Mutating an antibody Fv against a DUF982 protein

The target was a DUF982 domain-containing protein from Rhizobiaceae.

Target sequence: MRRGHWERPITYEEDNRGGYRTIWSAEEAAHALLLMWPVDDGDEYWEAQRVCLAVMEGERSAEDARIAFLKAAAEAGVFVRGQ

Starting Fv, numbered sequentially along each chain (H: heavy, L: light; target residues unprefixed): VH: QVQLVQSGAEVKKPGSSVKVSCKASGGSSKKHFIGWVRQAPGQGLEWVGSVLPELDILNYARKFQGRVTITADKSSNIAYMELTSLRFEDTAVYYCARAKPFMSLSDFLILPSAMDVWGQGTTVTVSS VL: QSALTQPPSASGSPGQSVTISCTGTYNDDESFESLSWYQQHAGKVPKLMIFEVSKRPSGVPDRFSGSKSGNTASLTVSGLQAEDEADYYCSSVDISEEALVFGGGTKLTVL

A model of the two together, with the target as the first chain:
């Protein structure tokens, strides 16, 4: 069972290459933010990273991380489908 | 270009402590670890530990656990490595280096990996 | 104790190709994907030559290449030049130890 799993996934556009990635969890969100994000700073960016880590520690809900990721995506201008 | 500048050489007695600094400048490194690697005379490279300051992620090599403390001051972009209870075997050049993050999804671990920028090194000599 | 094993030495003549091996013993399938290679000339700081098995940082000549097969990574230096004489270290994460590890190093001699 994957920790931090969301019942409703997020599908977002990767960069300007036209590809989409679908993520189902706080773990996948943390991976995207740390390794594949178009920016490397921002208040919502770092808040989303911290929330994802807190979910993995059992201190925050998976839904908290989902919301935080959406805010980081908006901050970075990353398109999210079906929001 | 990111540059790492370390504090100067130290001569220490056995049983004492040393604290080496590493200042990062010339760009953003917020998504990176600052790692510490040492090299005893004529020997290979040995990882000591690392810190990712923005996320408060610390990793220490098991060999140094209990004797090393790695800290960082985000406002000044300076990282520190303090090694206590020094022995003659701790005589080495101590490097700081900027390391790319690695993330294991199956274990959800964030660890330092490839070190793409290195400080000039700080020679620590433990001598009586 | 190191999970990475390198031969202590390697040699070749100018213009030849030399391959340096690095063998790991990881039980997971993620640690070895972080495999990196460093070059260190005598008295100098290490320099990253290869990361993520086969990727080359900007400024590293393409005659340096990395690959892997199973649990063995290889650094290949083609068109060997005198300036390639140095110590070479492999490195990777070790997930089970939550650590970064270095191999013991290989002294490359250009004959």
């Amino acid at each position: 069972m994957r920790r931090g799993h969301w019942e409703r996934p997020i599908t977002y556009e990767e960069d300007n290459r036209g590809g989409y990635r679908t993520i189902w969890s706080a773990e996948e969100a943390a991976h995207a933010l740390l390794l594949m994000w178009p920016v490397d700073d921002g208040d919502e960016y770092w808040e989303a990273q911290r929330v994802c880590l807190a979910v993995m520690e059992g201190e925050r809900s998976a839904e908290d991380a989902r919301i935080a990721f959406l805010k980081a995506a908006a901050e970075a201008g990353v398109f999210v489908r079906g929001q | 270009q990111v540059q790492l500048v370390q504090s100067g050489a130290e001569v220490k007695k056995p049983g004492s402590s040393v604290k080496v600094s590493c200042k990062a400048s010339g760009g953003s490194s917020k998504k990176h670890f600052i790692g510490w690697v040492r090299q005893a005379p004529g020997q290979g490279l040995e990882w000591v530990g690392s810190v990712l300051p923005e996320l408060d992620i610390l990793n220490y090599a098991r060999k140094f656990q209990g004797r090393v403390t790695i800290t960082a001051d985000k406002s000044s972009n300076i990282a520190y490595m303090e090694l206590t209870s020094l022995r003659f075997e701790d005589t080495a050049v101590y490097y700081c280096a900027r390391a790319k993050p690695f993330m294991s999804l199956s274990d959800f671990l964030i660890l330092p990996s490839a070190m793409d920028v290195w400080g000039q090194g700080t020679t620590v000599t433990v001598s009586s | 104790q190191s999970a990475l094993t390198q031969p202590p030495s390697a040699s070749g003549s100018p213009g030849q190709s030399v391959t340096i091996s690095c063998t790991g013993t990881y039980n997971d399938d993620e640690s070895f994907e972080s495999l990196s290679w460093y070059q260190q000339h005598a008295g100098k700081v290490p320099k990253l030559m290869i990361f993520e098995v086969s990727k080359r940082p900007s400024g590293v000549p393409d005659r340096f290449s990395g690959s892997k097969s199973g649990n063995t990574a290889s650094l290949t230096v083609s068109g060997l030049q005198a300036e390639d004489e140095a110590d070479y270290y492999c490195s990777s994460v070790d997930i089970s130890e939550e650590a970064l590890v270095f191999g013991g190093g290989t002294k490359l001699t250009v004959l």

All structures and effects on binding here are computed estimates, not measurements.

The first step changed H:Lys31 to Arg in CDR-H1 and H:Glu54 to Gln in CDR-H2. The lysine had hydrogen-bonded to the Leu33 backbone and touched Asp40 and Tyr45; the glutamate lay against Trp46. The substitutions enhanced predicted affinity and were kept. H:Arg31 bonded to the backbones of Leu33, Leu34 and Trp37, while H:Gln54 stayed on Trp46. Arginine's extra hydrogen-bond donors probably suited the carbonyls at this helix end, though neither mutation was tested alone.

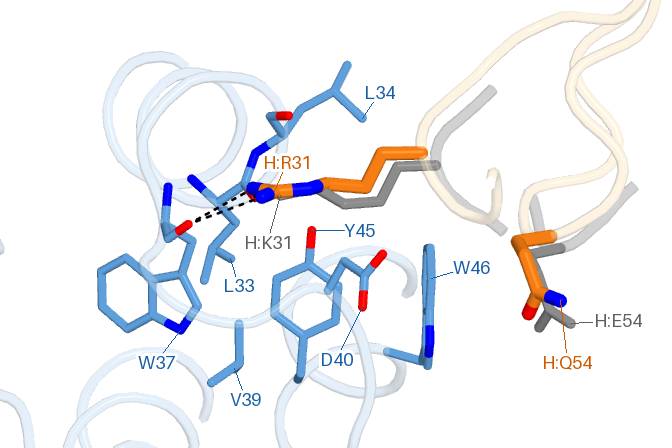
H:Lys31 to Arg and H:Glu54 to Gln near Leu33, Leu34 and Trp46, with old side chains gray, new ones orange and target residues blue. Each close-up shows one of several predicted models, with close polar atoms joined by dashes; the description keeps to bonds found in a majority of the models.

Next came H:Ser28 to Thr and H:Leu52 to Phe. The serine had bonded to Asp40, and the leucine only grazed Leu34. This variant was predicted to associate more readily and became the running best. H:Phe52 packed against Leu34 and Trp46, plausibly filling a hydrophobic gap. H:Thr28 made no lasting contact, but H:Ser29 took over at Asp40, and H:Arg31 exchanged Trp37 for hydrogen bonds to Tyr45 and the Val39 backbone.

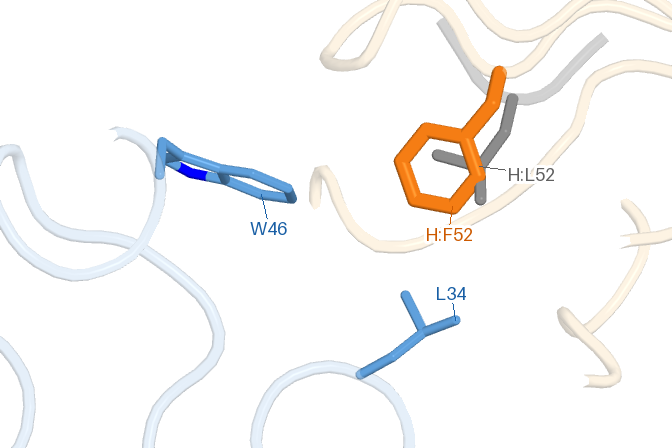
H:Leu52 to Phe beside Leu34 and Trp46.

Step three paired H:Arg31 to Gly with H:Leu105 to Tyr. The arginine held that hydrogen-bond network, and the CDR-H3 leucine rested on Glu27 and His31. Relative to the running best, the modelled interaction was far weaker. No reliable pose emerged, but glycine could not have supplied arginine's side-chain bonds.

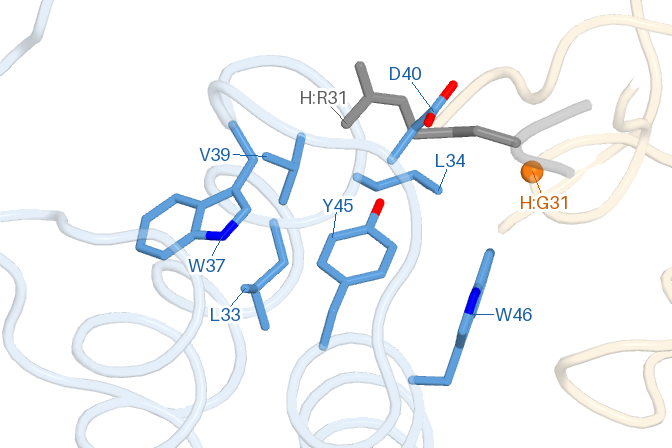
H:Arg31 to Gly near Leu33, Leu34, Asp40 and Tyr45.

Step four tried H:Phe52 to Trp, at the Leu34 and Trp46 contact, and H:Leu105 to Phe, at Glu27 and His31. Carrying both, the binder was expected to bind much worse. H:Trp52 kept its partners, but H:Phe105 held only His31. H:Arg31 lost Leu33, H:Ile110 lost Leu34, and H:Lys74 approached the like-charged Arg50, suggesting that the added bulk shifted the fit.

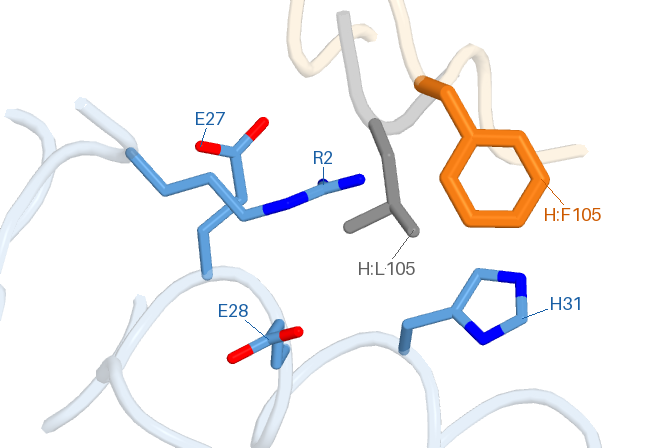
H:Leu105 to Phe near Glu27 and His31.

Step five changed H:Leu105 to Met, again at Glu27 and His31, and H:Phe108 to Tyr, where the ring had touched Arg2, Glu27 and Met56. The predicted interaction benefited, and both mutations joined the running best. H:Met105 lay against Glu28 and His31, H:Tyr108 kept only Glu27, and H:Ile57 gained Leu53. Flexible methionine and a more polar ring may have suited this charged helix face, though the contacts did not clearly explain the gain.

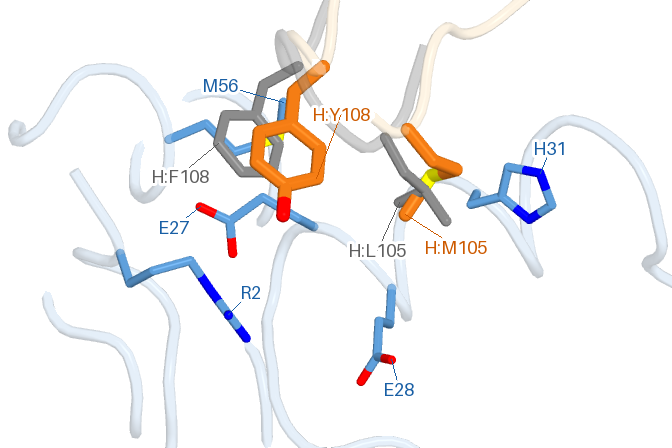
H:Leu105 to Met and H:Phe108 to Tyr near Glu27, Glu28 and His31.

Step six combined H:Arg31 to Lys with H:Met105 to Ile. The arginine was bonding to Tyr45 and the Leu33 and Leu34 backbones; the methionine touched Glu28 and His31. The binding outlook was likely negative. Of those bonds, H:Lys31 kept only the one to Leu34, while H:Ile105 lost Glu28 and H:Ile57 left Leu53. Positive charge alone apparently could not reproduce arginine's network.

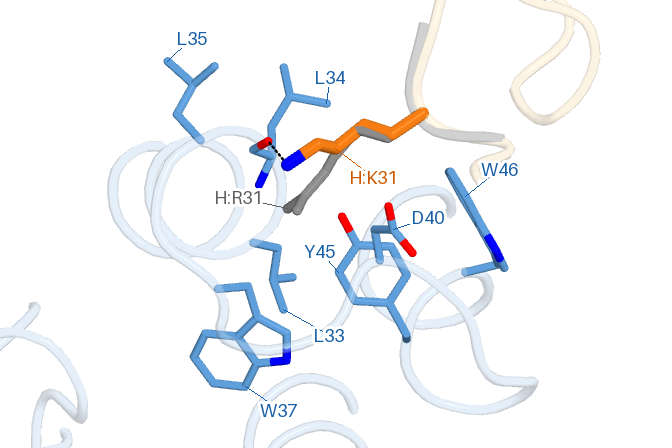
H:Arg31 to Lys near Leu33, Leu34 and Tyr45.

In CDR-H2, step seven changed H:Leu55 to Ser and H:Ile57 to Tyr. The leucine had packed against Trp46, Gln49 and Leu53, and the isoleucine against Leu53. Predicted affinity fell sharply, and the binder could not be placed with confidence. Serine may have left this hydrophobic patch uncovered, or tyrosine may have crowded it.

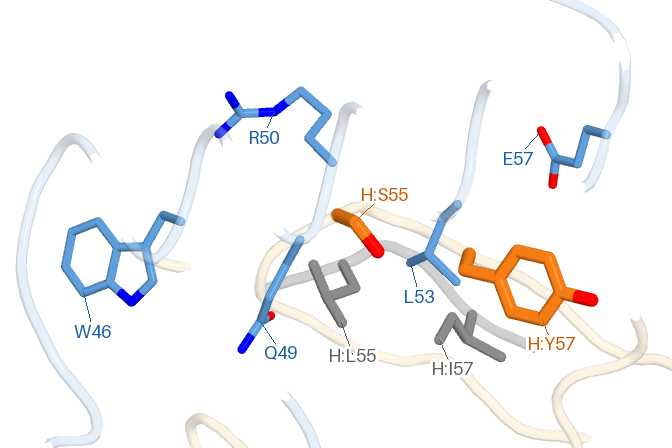
H:Leu55 to Ser and H:Ile57 to Tyr near Trp46, Gln49 and Leu53.

Step eight introduced H:Arg31 to Met and H:Gln54 to Ile, replacing the donor to Leu33, Leu34 and Tyr45 and a neighbor of Trp46. The variant was predicted to associate far less readily. Its pose was uncertain, but methionine's inability to donate side-chain hydrogen bonds offered a likely reason.

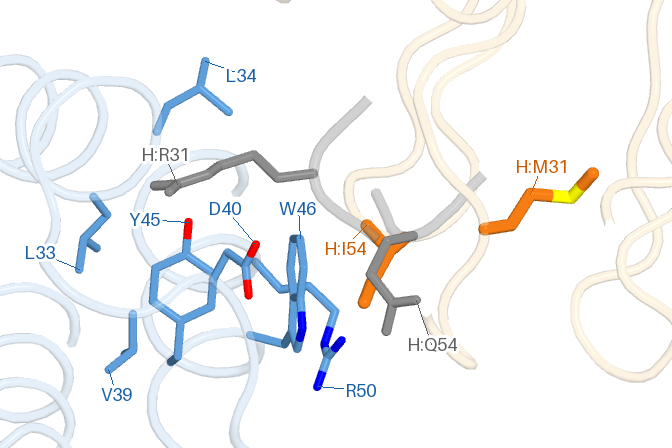
H:Arg31 to Met and H:Gln54 to Ile near Leu33, Tyr45 and Trp46, laid onto the earlier design's pose.

Step nine made H:Lys30 to Trp and H:Gln54 to Asn. Both original residues touched Trp46, and the lysine also formed a salt bridge with Asp41. The pair made the computed interaction much weaker. H:Asn54 stayed on Trp46, but H:Trp30 found no stable partner and H:Arg31 lost Tyr45. New CDR-H3 contacts apparently could not offset these losses, including the salt bridge.

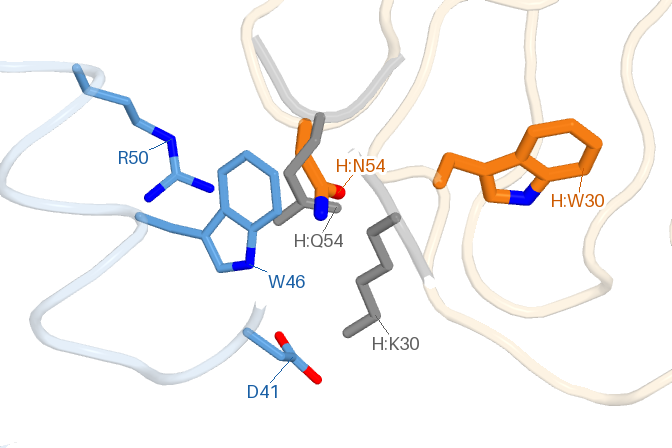
H:Lys30 to Trp and H:Gln54 to Asn near Asp41 and Trp46.

Step ten tested H:Phe52 to Gln and H:Gln54 to Arg. Both had contacted Trp46, and the phenylalanine also covered Leu34. With these, the binder was expected to bind worse than the running best. H:Arg54 gained a salt bridge to Asp41, but H:Gln52 left Leu34 and only brushed Trp46. The lost hydrophobic packing probably outweighed the new charge pair.

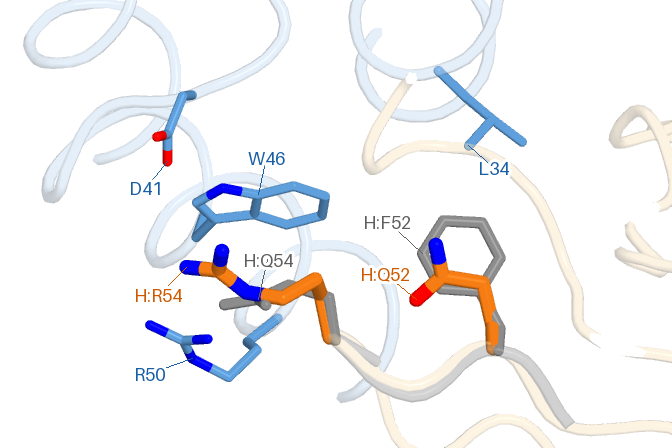
H:Phe52 to Gln and H:Gln54 to Arg near Leu34, Asp41 and Trp46.

Step eleven changed H:Ile57 to Asp and H:Ile110 to Trp, where the isoleucines had met Leu53 and Leu34, respectively. The modelled interaction suffered greatly, with no dependable pose. A charge against one leucine or a bulky ring against the other could have been responsible.

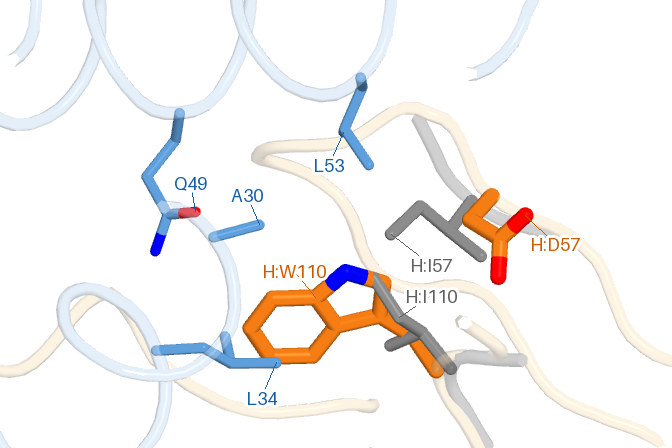
H:Ile57 to Asp and H:Ile110 to Trp near Leu53 and Leu34, laid onto the earlier design's pose.

Step twelve joined H:Arg31 to Gln, at the bonds to Leu33, Leu34 and Tyr45, with H:Tyr108 to Trp, at Glu27. The predicted binding outlook was strongly negative. H:Gln31 lost only the Leu33 bond, and H:Trp108 added Met56. These modest changes hardly explained the drop, though losing the positive charge beside Asp40 may have mattered.

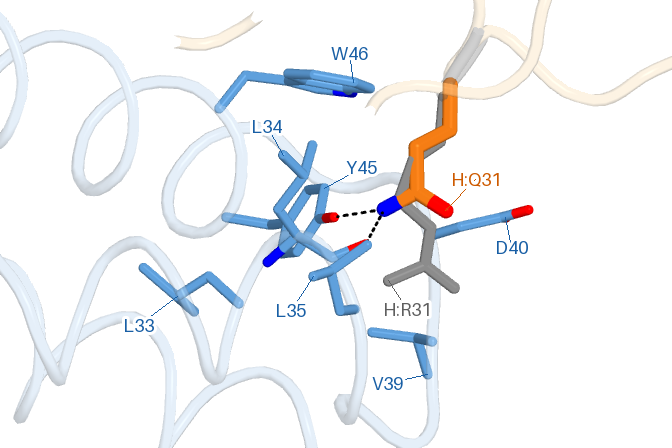
H:Arg31 to Gln near Leu33, Leu34, Asp40 and Tyr45.

Step thirteen tried H:Leu55 to Val and H:Met103 to Phe. The leucine spanned Trp46, Gln49 and Leu53, while the methionine lay against Ala30 and His31. The substitutions greatly reduced predicted affinity and left the pose unresolved. Valine may have been too short, or phenylalanine too rigid against the helix.

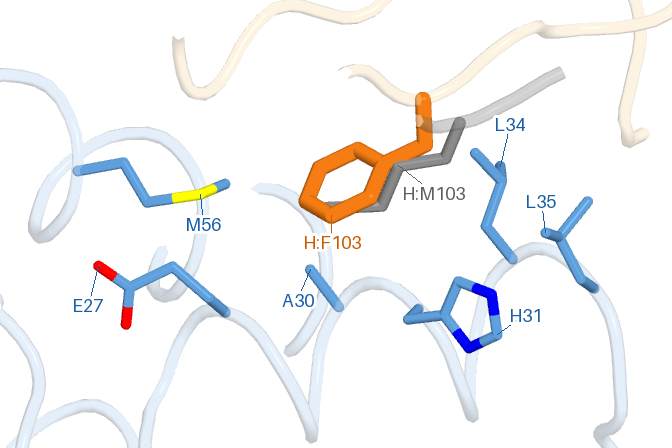
H:Met103 to Phe near Ala30 and His31.

Step fourteen paired H:Ser29 to Ile, at the hydrogen bond to Asp40, with H:Met103 to His, at Ala30 and His31. This variant was predicted to associate much less readily. No trustworthy pose showed why, but isoleucine lacked serine's hydroxyl, and a ring may again have fitted poorly at H:103.

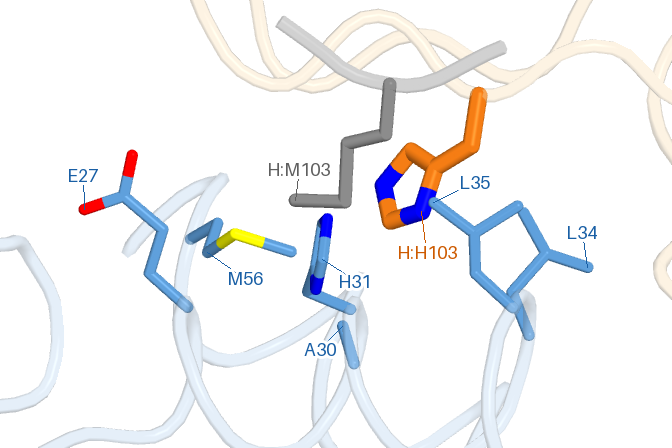
H:Met103 to His near Ala30 and His31.

Step fifteen changed H:Ile57 to Pro and H:Tyr108 to Gln, replacing contacts with Leu53 and Glu27, respectively. The computed interaction became far weaker. H:Gln108 hydrogen-bonded to Glu27 and nearby methionines gained contacts, but H:Pro57 scarcely reached Leu53. Proline may have distorted CDR-H2, or the aromatic ring may have been needed.

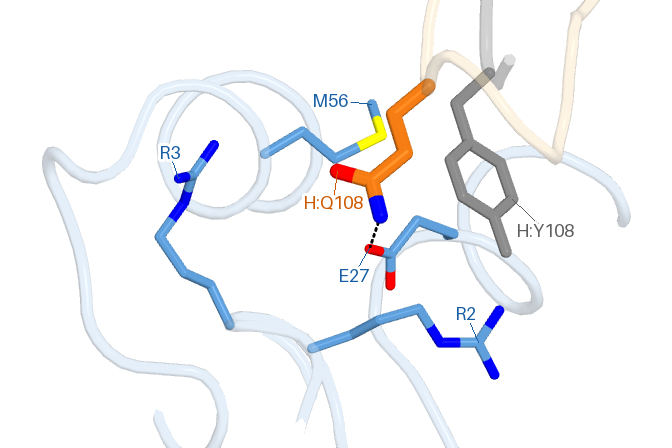
H:Tyr108 to Gln near Arg2, Glu27 and Met56.

Step sixteen made H:Ser29 to Gly and H:Leu55 to Tyr, altering the partner of Asp40 and the residue spanning Trp46, Gln49 and Leu53. The binder was expected to bind far worse, and no convincing pose formed. Glycine removed the hydroxyl, and tyrosine may have overfilled a leucine-sized site.

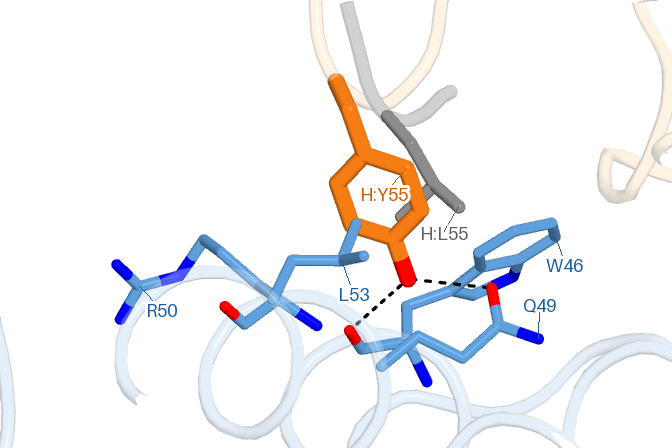
H:Leu55 to Tyr near Trp46, Gln49 and Leu53.

The best design overall came from step five and carried H:Thr28, H:Arg31, H:Phe52, H:Gln54, H:Met105 and H:Tyr108. It was predicted to bind far better than the start, with a confidently modelled interface.

Final sequence: VH: QVQLVQSGAEVKKPGSSVKVSCKASGGTSKRHFIGWVRQAPGQGLEWVGSVFPQLDILNYARKFQGRVTITADKSSNIAYMELTSLRFEDTAVYYCARAKPFMSMSDYLILPSAMDVWGQGTTVTVSS VL: QSALTQPPSASGSPGQSVTISCTGTYNDDESFESLSWYQQHAGKVPKLMIFEVSKRPSGVPDRFSGSKSGNTASLTVSGLQAEDEADYYCSSVDISEEALVFGGGTKLTVL

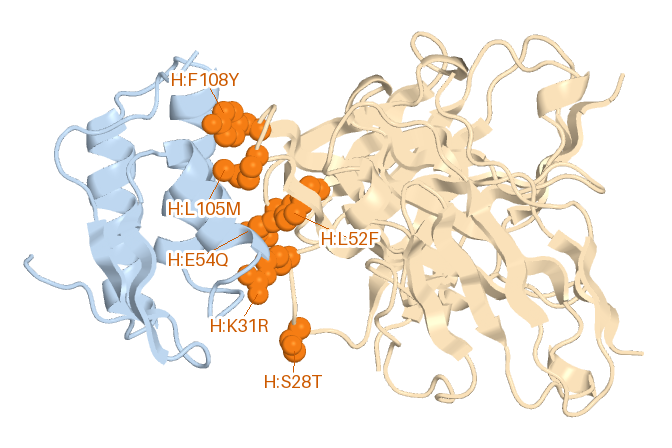
The final complex, with the target pale blue, the binder pale orange and mutated side chains as orange spheres.

Because mutations came in pairs, individual preferences remained inferences. Around the target's Asp40 loop, the predictions favored hydrogen-bond donors and positive charge: H:Ser29 for Asp40, H:Lys30 for Asp41, and H:Arg31 for Tyr45 and the Leu33 and Leu34 backbones. Across Leu34, Trp46 and Leu53, they favored well-sized hydrophobic residues, namely H:Phe52, H:Leu55, H:Ile57, H:Pro101 and H:Ile110, with neutral H:Gln54 alongside. The helix face from Glu27 to His31 appeared to suit flexible H:Met103 and H:Met105, flanked by H:Tyr108. The predictions argued against replacing H:Arg31, putting rings at H:103 or H:105, resizing H:Leu55, or trading hydrophobic packing for polar contacts.